User: What chemical problem does this site pose for a binder?

Model: It sets a cluster of aspartates beside exposed hydrophobic side chains, so a binder has to accommodate both charge and greasy surface. The target is a polymerase beta nucleotidyltransferase domain-containing protein from the Terrabacteria group, possibly just one domain of it. All structures and outcomes here come from computer prediction, with no experiment to confirm them.

User: These are the sequences, each numbered sequentially rather than by an antibody scheme.

Target: MKNIETIALEVINEYPIKRAAFFGSAARGDMTATSDIDMLVEFLPDTRGILFFSLQIDLEEAFNRTVDLITFDALQHEAKEQFKKNVRQDVRIIYEREN

Starting nanobody: QVQLQESGGGLVQPGGSLRLSCAASGRVSSIRQASWFRQAPGKEREFVAVANLKFGYSFYADSVQGRFTVSRDDAKNTVYLQMNSLKPEDTAVYYCAIKLVGDGSPGTFYWGQGTQVTVSA

Structure prediction before any mutation:
């Protein structure tokens, strides 16, 4: 049975992603059978926003679970400081493009 | 079944404002995520905005950043798109798409049928 990192990478490789991470229970390794999968992504520059929606659908289908997808840019501009701290506390990078 | 109804479209002059609504009805749990898209004649459907209601963040297409805001009324299971400083380039049919809490079908979003926004002098 593939782990969640392998599943995520198979989907991400088909998208113009600069980097991707888990956060929350997926990053900590304490997910339950019904846990959502929480992810951060950064797209390459000039990427059309429709690809965010497409990526989310493809990830949910691949995981067979709800995926909460956030961009690193959205997190950076978030005004709710406790939310930002909670997310950043448990970030685990799973993909980062060198160029 | 869950049904979405967009409303609030119409004709407005450049610089004006409109507020679009996307109301969910039927056997509706809380809204987890709401997105707005638009499609002008002869063009591909493009992303406008998303609000993740579990974490309380939103983000917007560059073309609307600073002018459009997503908000919600939980008591009414309704999401809004406030559109300010409207430009002729904003003319399109606007669609909402939502994901509900507790929906066990991965990859499933509910779509509305669209509401026309026309910005012209």
């Amino acid at each position: 049975m593939k782990n969640i990192e392998t599943i995520a990478l198979e989907v991400i490789n088909e998208y113009p992603i600069k980097r991707a991470a888990f956060f929350g229970s997926a990053a900590r390794g304490d997910m339950t059978a019904t846990s959502d999968i929480d992810m951060l992504v950064e797209f390459l520059p000039d990427t059309r926003g429709i690809l965010f929606f497409s990526l989310q659908i493809d990830l949910e289908e691949a995981f067979n679970r709800t995926v909460d997808l956030i961009t690193f840019d959205a997190l950076q501009h978030e005004a709710k400081e406790q939310f930002k701290k909670n997310v950043r506390q448990d970030v685990r990078i799973i993909y980062e493009r060198e160029n | 079944q869950v049904q979405l109804q967009e409303s609030g479209g119409g004709l407005v002059q450049p610089g004006g404002s409109l507020r679009l609504s996307c109301a969910a009805s039927g056997r509706v749990s809380s809204i987890r995520q709401a997105s707005w898209f638009r499609q002008a004649p002869g063009k591909e459907r493009e992303f406008v905005a998303v609000a993740n209601l579990k974490f309380g963040y939103s983000f917007y297409a560059d073309s609307v950043q600073g002018r459009f805001t997503v908000s919600r009324d939980d008591a009414k299971n309704t999401v809004y798109l406030q559109m300010n400083s409207l430009k002729p380039e904003d003319t399109a049919v606007y669609y909402c798409a939502i994901k509900l809490v507790g929906d066990g079908s991965p990859g499933t979003f509910y779509w509305g049928q669209g509401t026309q926004v026309t910005v012209s002098a």

With the start as the working design, what do the binder edits G56→L and P106→R do?

Model: This mutant is predicted to bind worse. G56 in CDR2 only grazes target E78 and K80, while P106 in CDR3 rests against target E60, N64 and R65. The mutant has no reliable pose, so the cause is unclear.

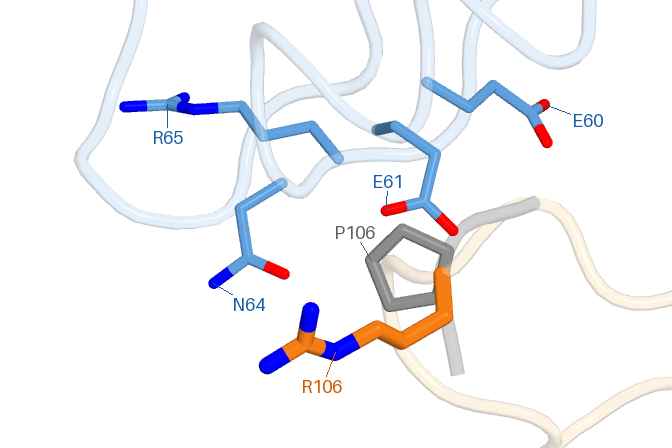
P106→R near target E60, E61, N64 and R65, with the old side chain gray, the new one orange and target residues blue. The close-ups each come from a single predicted structure, whose polar contacts are dashed; the description keeps to bonds found in a majority of the models.

User: What about F59→Y, A97→Y and G107→E?

Model: Predicted binding is about the same, so the working design stays. Y59 in CDR2 keeps target A74 but trades F52 and T71 for D73. In CDR3, Y97 packs against target F53, and E107 hydrogen-bonds to target T66 instead of E60. P106 loses its packing, perhaps offsetting the gains.

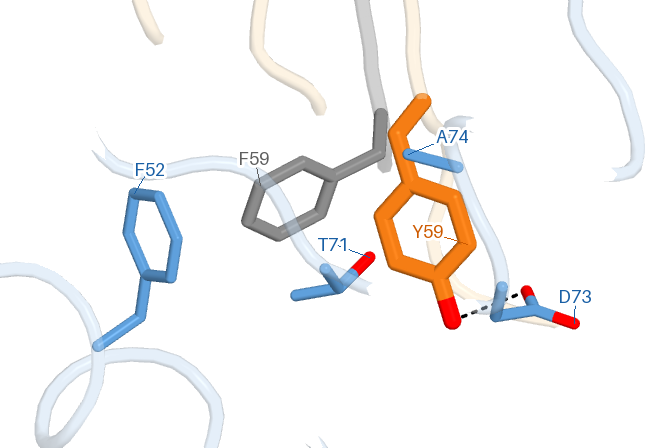
F59→Y with target F52, T71, D73 and A74.

User: And R32→Y, F59→I and P106→K?

Model: The mutant is predicted to bind worse and has no dependable pose. Losing the salt bridges from R32 in CDR1 to target D36 and D68 may hurt, though the packing residues at 59 and 106 change too.

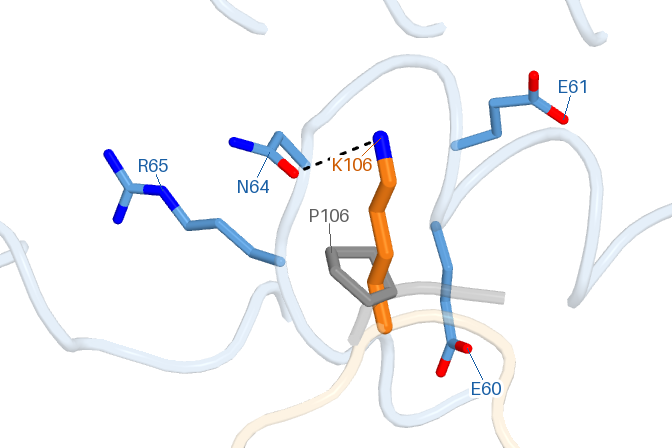
P106→K with target E60, E61, N64 and R65.

User: How do S35→W and K54→V fare?

Model: They are predicted to bind worse, with placement uncertain. Valine cannot replace the salt bridges from K54 in CDR2 to target D36, D38 and D68. Tryptophan also adds bulk in CDR1, where S35 just brushes target F53.

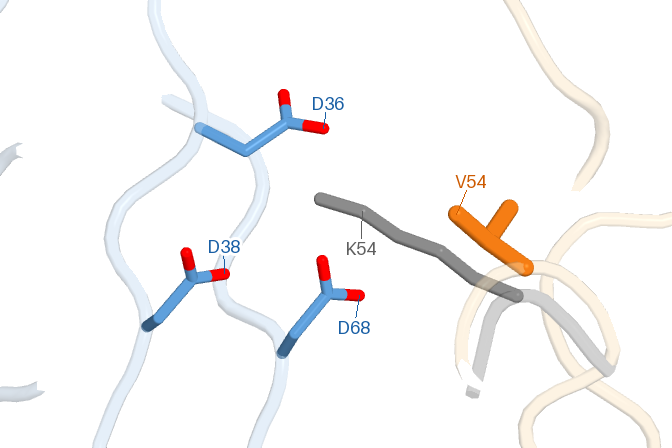
K54→V with target D36, D38 and D68.

User: What of Q33→S, F55→D and K99→R?

Model: Binding is predicted to be worse, without a trustworthy pose. In the working design, Q33 hydrogen-bonds to target Q56, K99 pairs with target E60, and F55 in CDR2 covers target F23, D68, I70 and F83. Aspartate there would plausibly be repelled by D68.

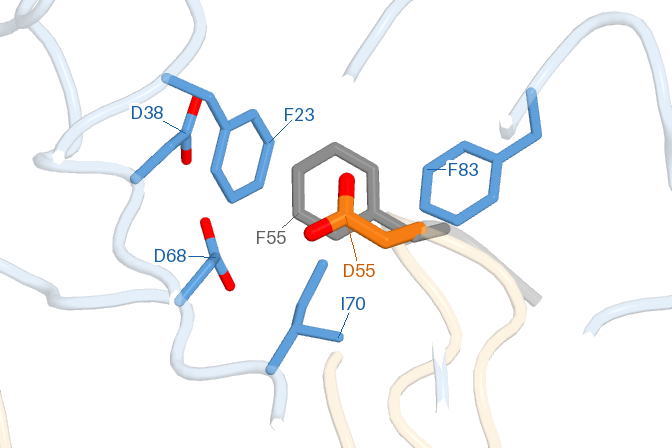
F55→D laid onto the earlier pose, with target F23, D38, D68, I70 and F83.

User: What does G107→Y do alone?

Model: It is predicted to bind worse, and no clear pose emerges. The glycine backbone hydrogen-bonds to target E60. A ring may crowd that spot, although glutamate was tolerated alongside other edits.

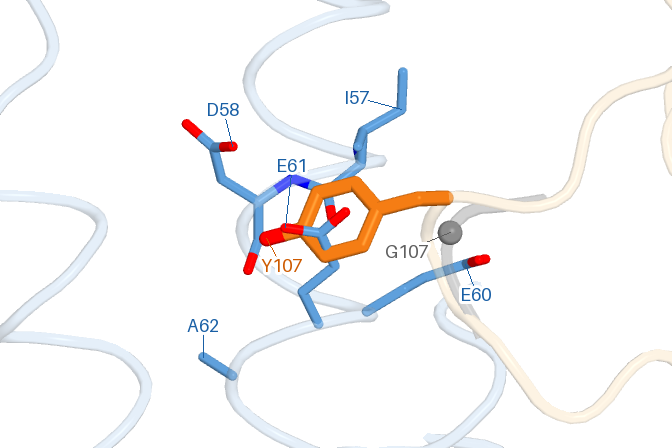
G107→Y laid onto the earlier pose, with target I57, D58, E60, E61 and A62.

User: How about N52→R, K54→R and P106→L?

Model: This combination is predicted to bind worse and lacks a reliable pose. N52 in CDR2 sits at the edge of target D68, which K54 already engages. Two arginines might crowd each other there, but the proline is lost as well.

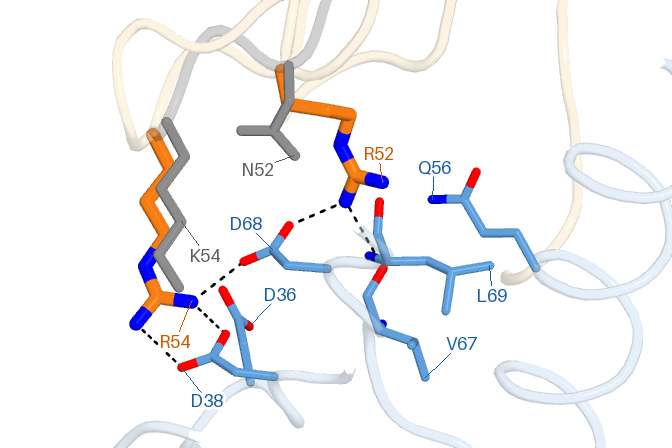
N52→R and K54→R with target D36, D38, Q56, V67, D68 and L69.

User: What happens with F59→W and G104→D?

Model: The pair is predicted to bind better and becomes the working design. W59 keeps only target F52 of the old F52, T71 and A74 contacts. Position 104 in CDR3 has no stable contact either way, so the contacts leave the gain unexplained.

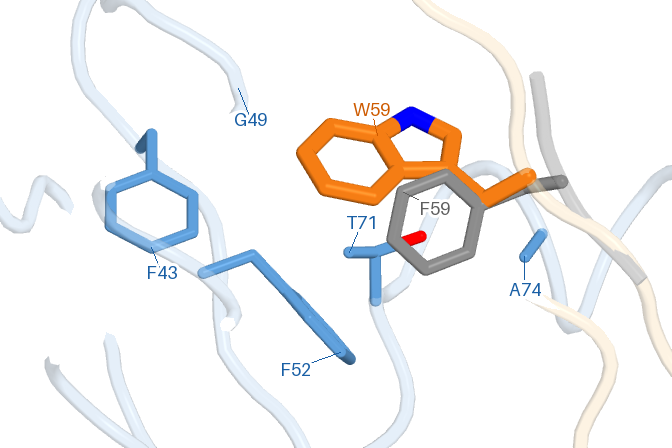
F59→W with target F43, G49, F52, T71 and A74.

User: And R32→K, K99→V and G107→N?

Model: This mutant is predicted to bind far worse, with no settled pose. Valine removes the salt bridge to target E60, whose other partner, G107, also changes. Lysine may not reproduce R32's hold on target D36 and D68.

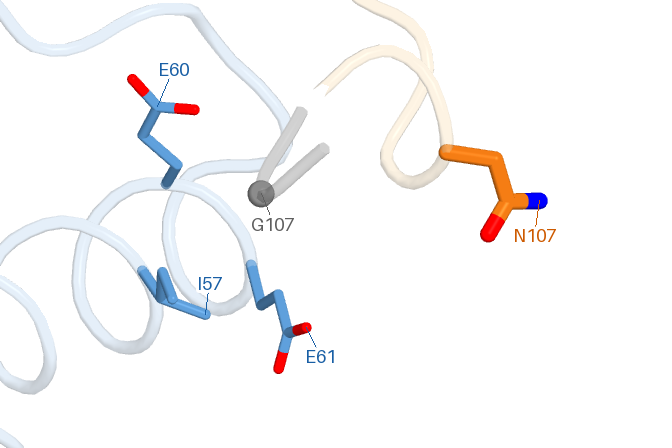
G107→N laid onto the earlier pose, with target I57, E60 and E61.

User: What about F55→Y and Y57→Q?

Model: Predicted binding hardly moves, and neither edit is kept. Y55 gains a hydrogen bond to target D38 but leaves I70. Q57 in CDR2 gives up packing on target A74, reaches F83, and hydrogen-bonds to E78 and the L75 backbone. The new bonds may merely repay lost packing.

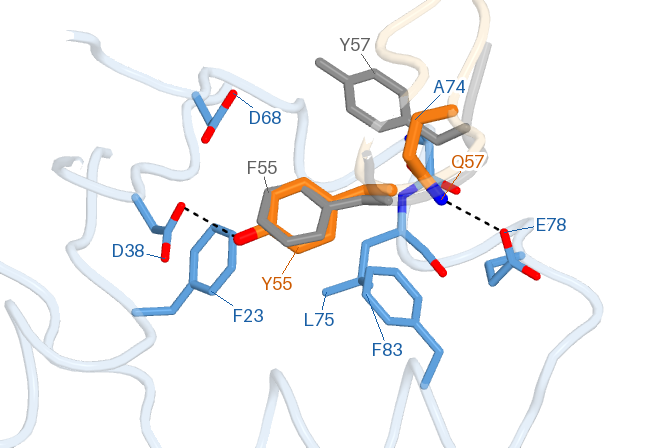
F55→Y and Y57→Q with target F23, D38, D68, A74, L75, E78 and F83.

User: How do F55→T and F109→L compare?

Model: They are predicted to bind far worse and yield no credible pose. Both remove rings from hydrophobic patches: F55 from around target F23 and F83, and F109 in CDR3 from target F53 and I57. Either loss could be responsible.

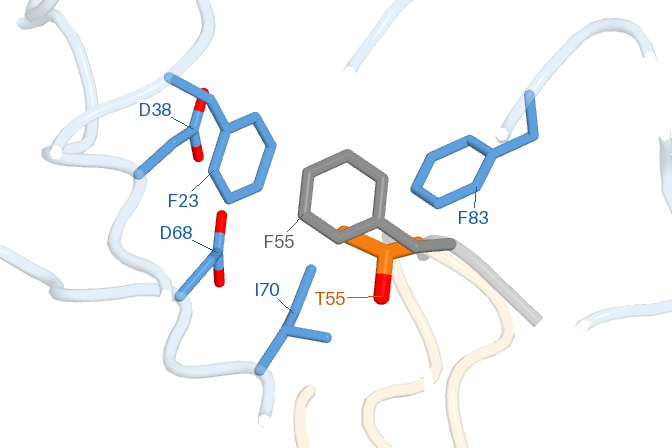
F55→T with target F23, D38, D68, I70 and F83.

User: What do K54→R and F55→L do?

Model: Together they are predicted to bind better, and both enter the working design. R54 bridges target D38 and D68, where the lysine was bridging D36 and D68. L55 keeps target D68 and F83, losing F23 and I70 in this model, and binder N52 gains a hydrogen bond to D68. The smaller leucine may let the loop settle against the acids.

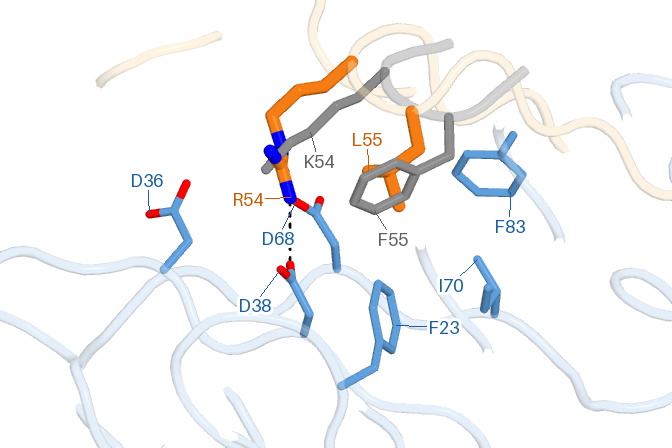
K54→R and F55→L with target F23, D36, D38, D68, I70 and F83.

User: And L53→W, T108→V and F109→W?

Model: This mutant is predicted to bind better, so all three carry forward. W109 keeps target F53, trades I57 for Q56 and hydrogen-bonds to E60, while P106 and G107 let go of E60. Binder W53 and V108 make no lasting contact. Tryptophan's large ring and NH donor plausibly suit this mixed patch, but its effect is not isolated.

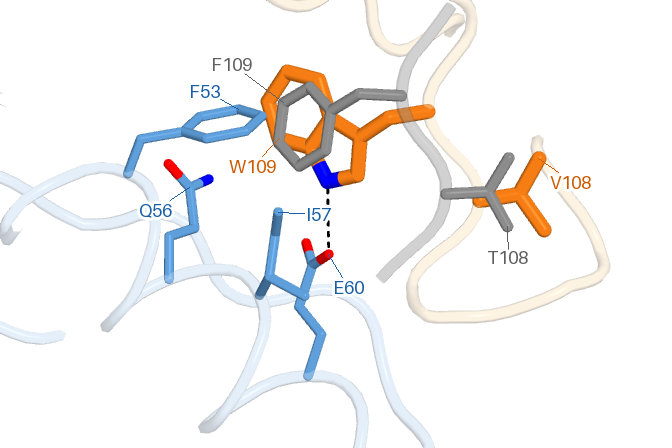
T108→V and F109→W with target F53, Q56, I57 and E60.

User: What comes of R54→Y and S58→V?

Model: The pair is predicted to bind far worse. Y54 still touches target D68, but the salt bridges to D38 and D68 vanish, and L55 loses target I70, which it reaches in the working design. Position 58 only skims target E78 either way, so lost charge is the likelier cause.

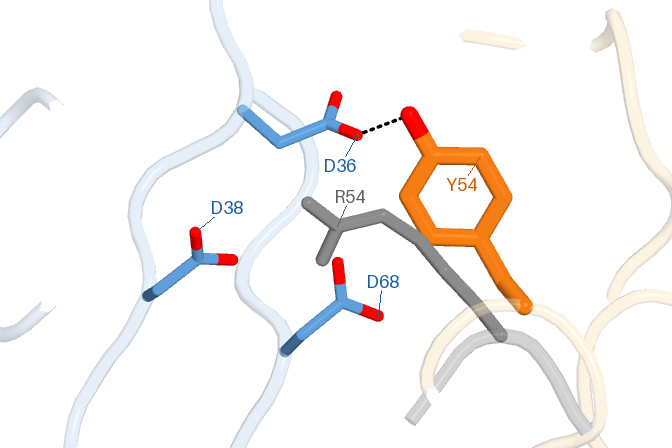
R54→Y with target D36, D38 and D68.

User: How about L55→W and P106→T?

Model: Binding is predicted to be far worse. Yet W55 hydrogen-bonds to target D38 and D68 and reaches V87, and T106 adds a hydrogen bond to target N64. The losses include W55 leaving target F83, A97 leaving target F53 and W109 leaving target Q56. Extra bulk or the missing proline may unsettle the fit.

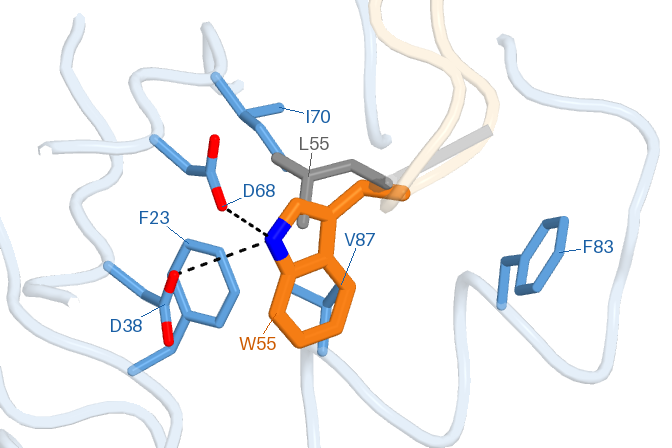
L55→W with target F23, D38, D68, I70, F83 and V87.

User: What of N52→R and W109→Y?

Model: This mutant is predicted to bind far worse, and its pose is unresolved. It replaces both N52, which hydrogen-bonds to target D68, and W109, which engages target F53, Q56 and E60. Their shares cannot be separated.

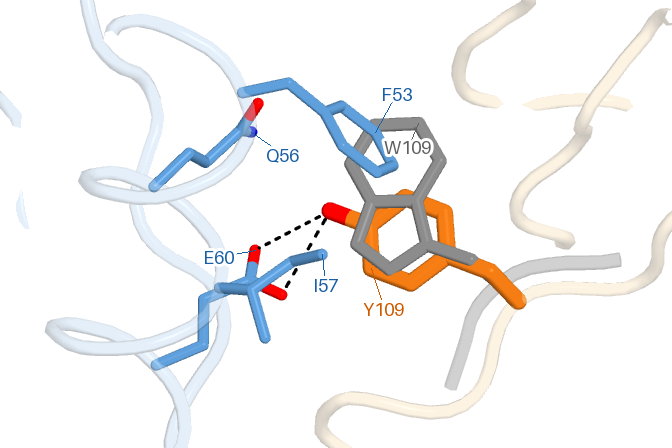
W109→Y with target F53, Q56, I57 and E60.

User: What does W59→T do alone?

Model: It is predicted to bind better and is kept. In the working design W59 lies against target F52, T71 and A74, whereas threonine touches only A74. A ring therefore seems dispensable here, though the contacts do not explain the gain.

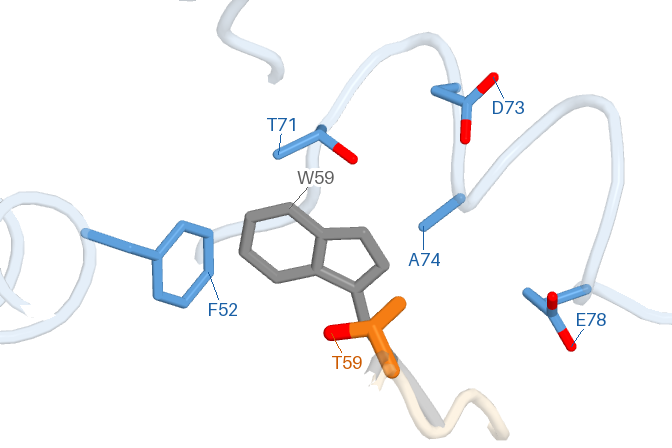
W59→T with target F52, T71, D73, A74 and E78.

User: Which design is best overall?

Model: That threonine mutant, which has a confidently modelled interface and is predicted to bind far better than the start. It carries L53→W, K54→R, F55→L, F59→T, G104→D, T108→V and F109→W.

Its sequence: QVQLQESGGGLVQPGGSLRLSCAASGRVSSIRQASWFRQAPGKEREFVAVANWRLGYSTYADSVQGRFTVSRDDAKNTVYLQMNSLKPEDTAVYYCAIKLVGDDSPGVWYWGQGTQVTVSA

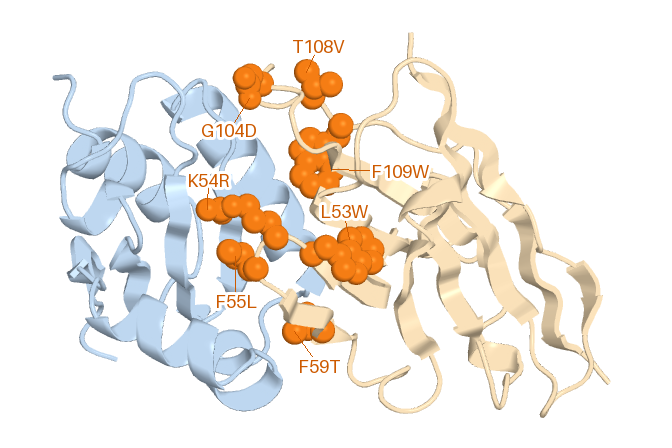
The whole final complex, with the target pale blue, the binder pale orange and side chains that differ from the start as orange spheres.

User: So what does this target want from a binder?

Model: The predictions favor positive charge at the aspartates: binder R32 and R54 against target D36, D38 and D68, supported by N52. Next door, they favor leucine or a single aromatic ring at 55, over target F23, I70 and F83, with binder Y57 along target L69 and I70. Threonine suffices at 59.

Along the target helix, they favor binder W109 over F53, Q56 and I57, with K99, W109 and the G107 backbone meeting target E60, and P106 against target N64 and R65. Framework F37, F47 and W111, never edited, cover target I50 and F53, while framework E44 pairs with target R48.

The predictions argue against tyrosine at 107. Less certainly, since these edits came in combinations, they disfavor neutral residues at 32, 54 or 99, arginine at 52, small polar residues or tryptophan at 55, leucine or tyrosine at 109, and replacing P106.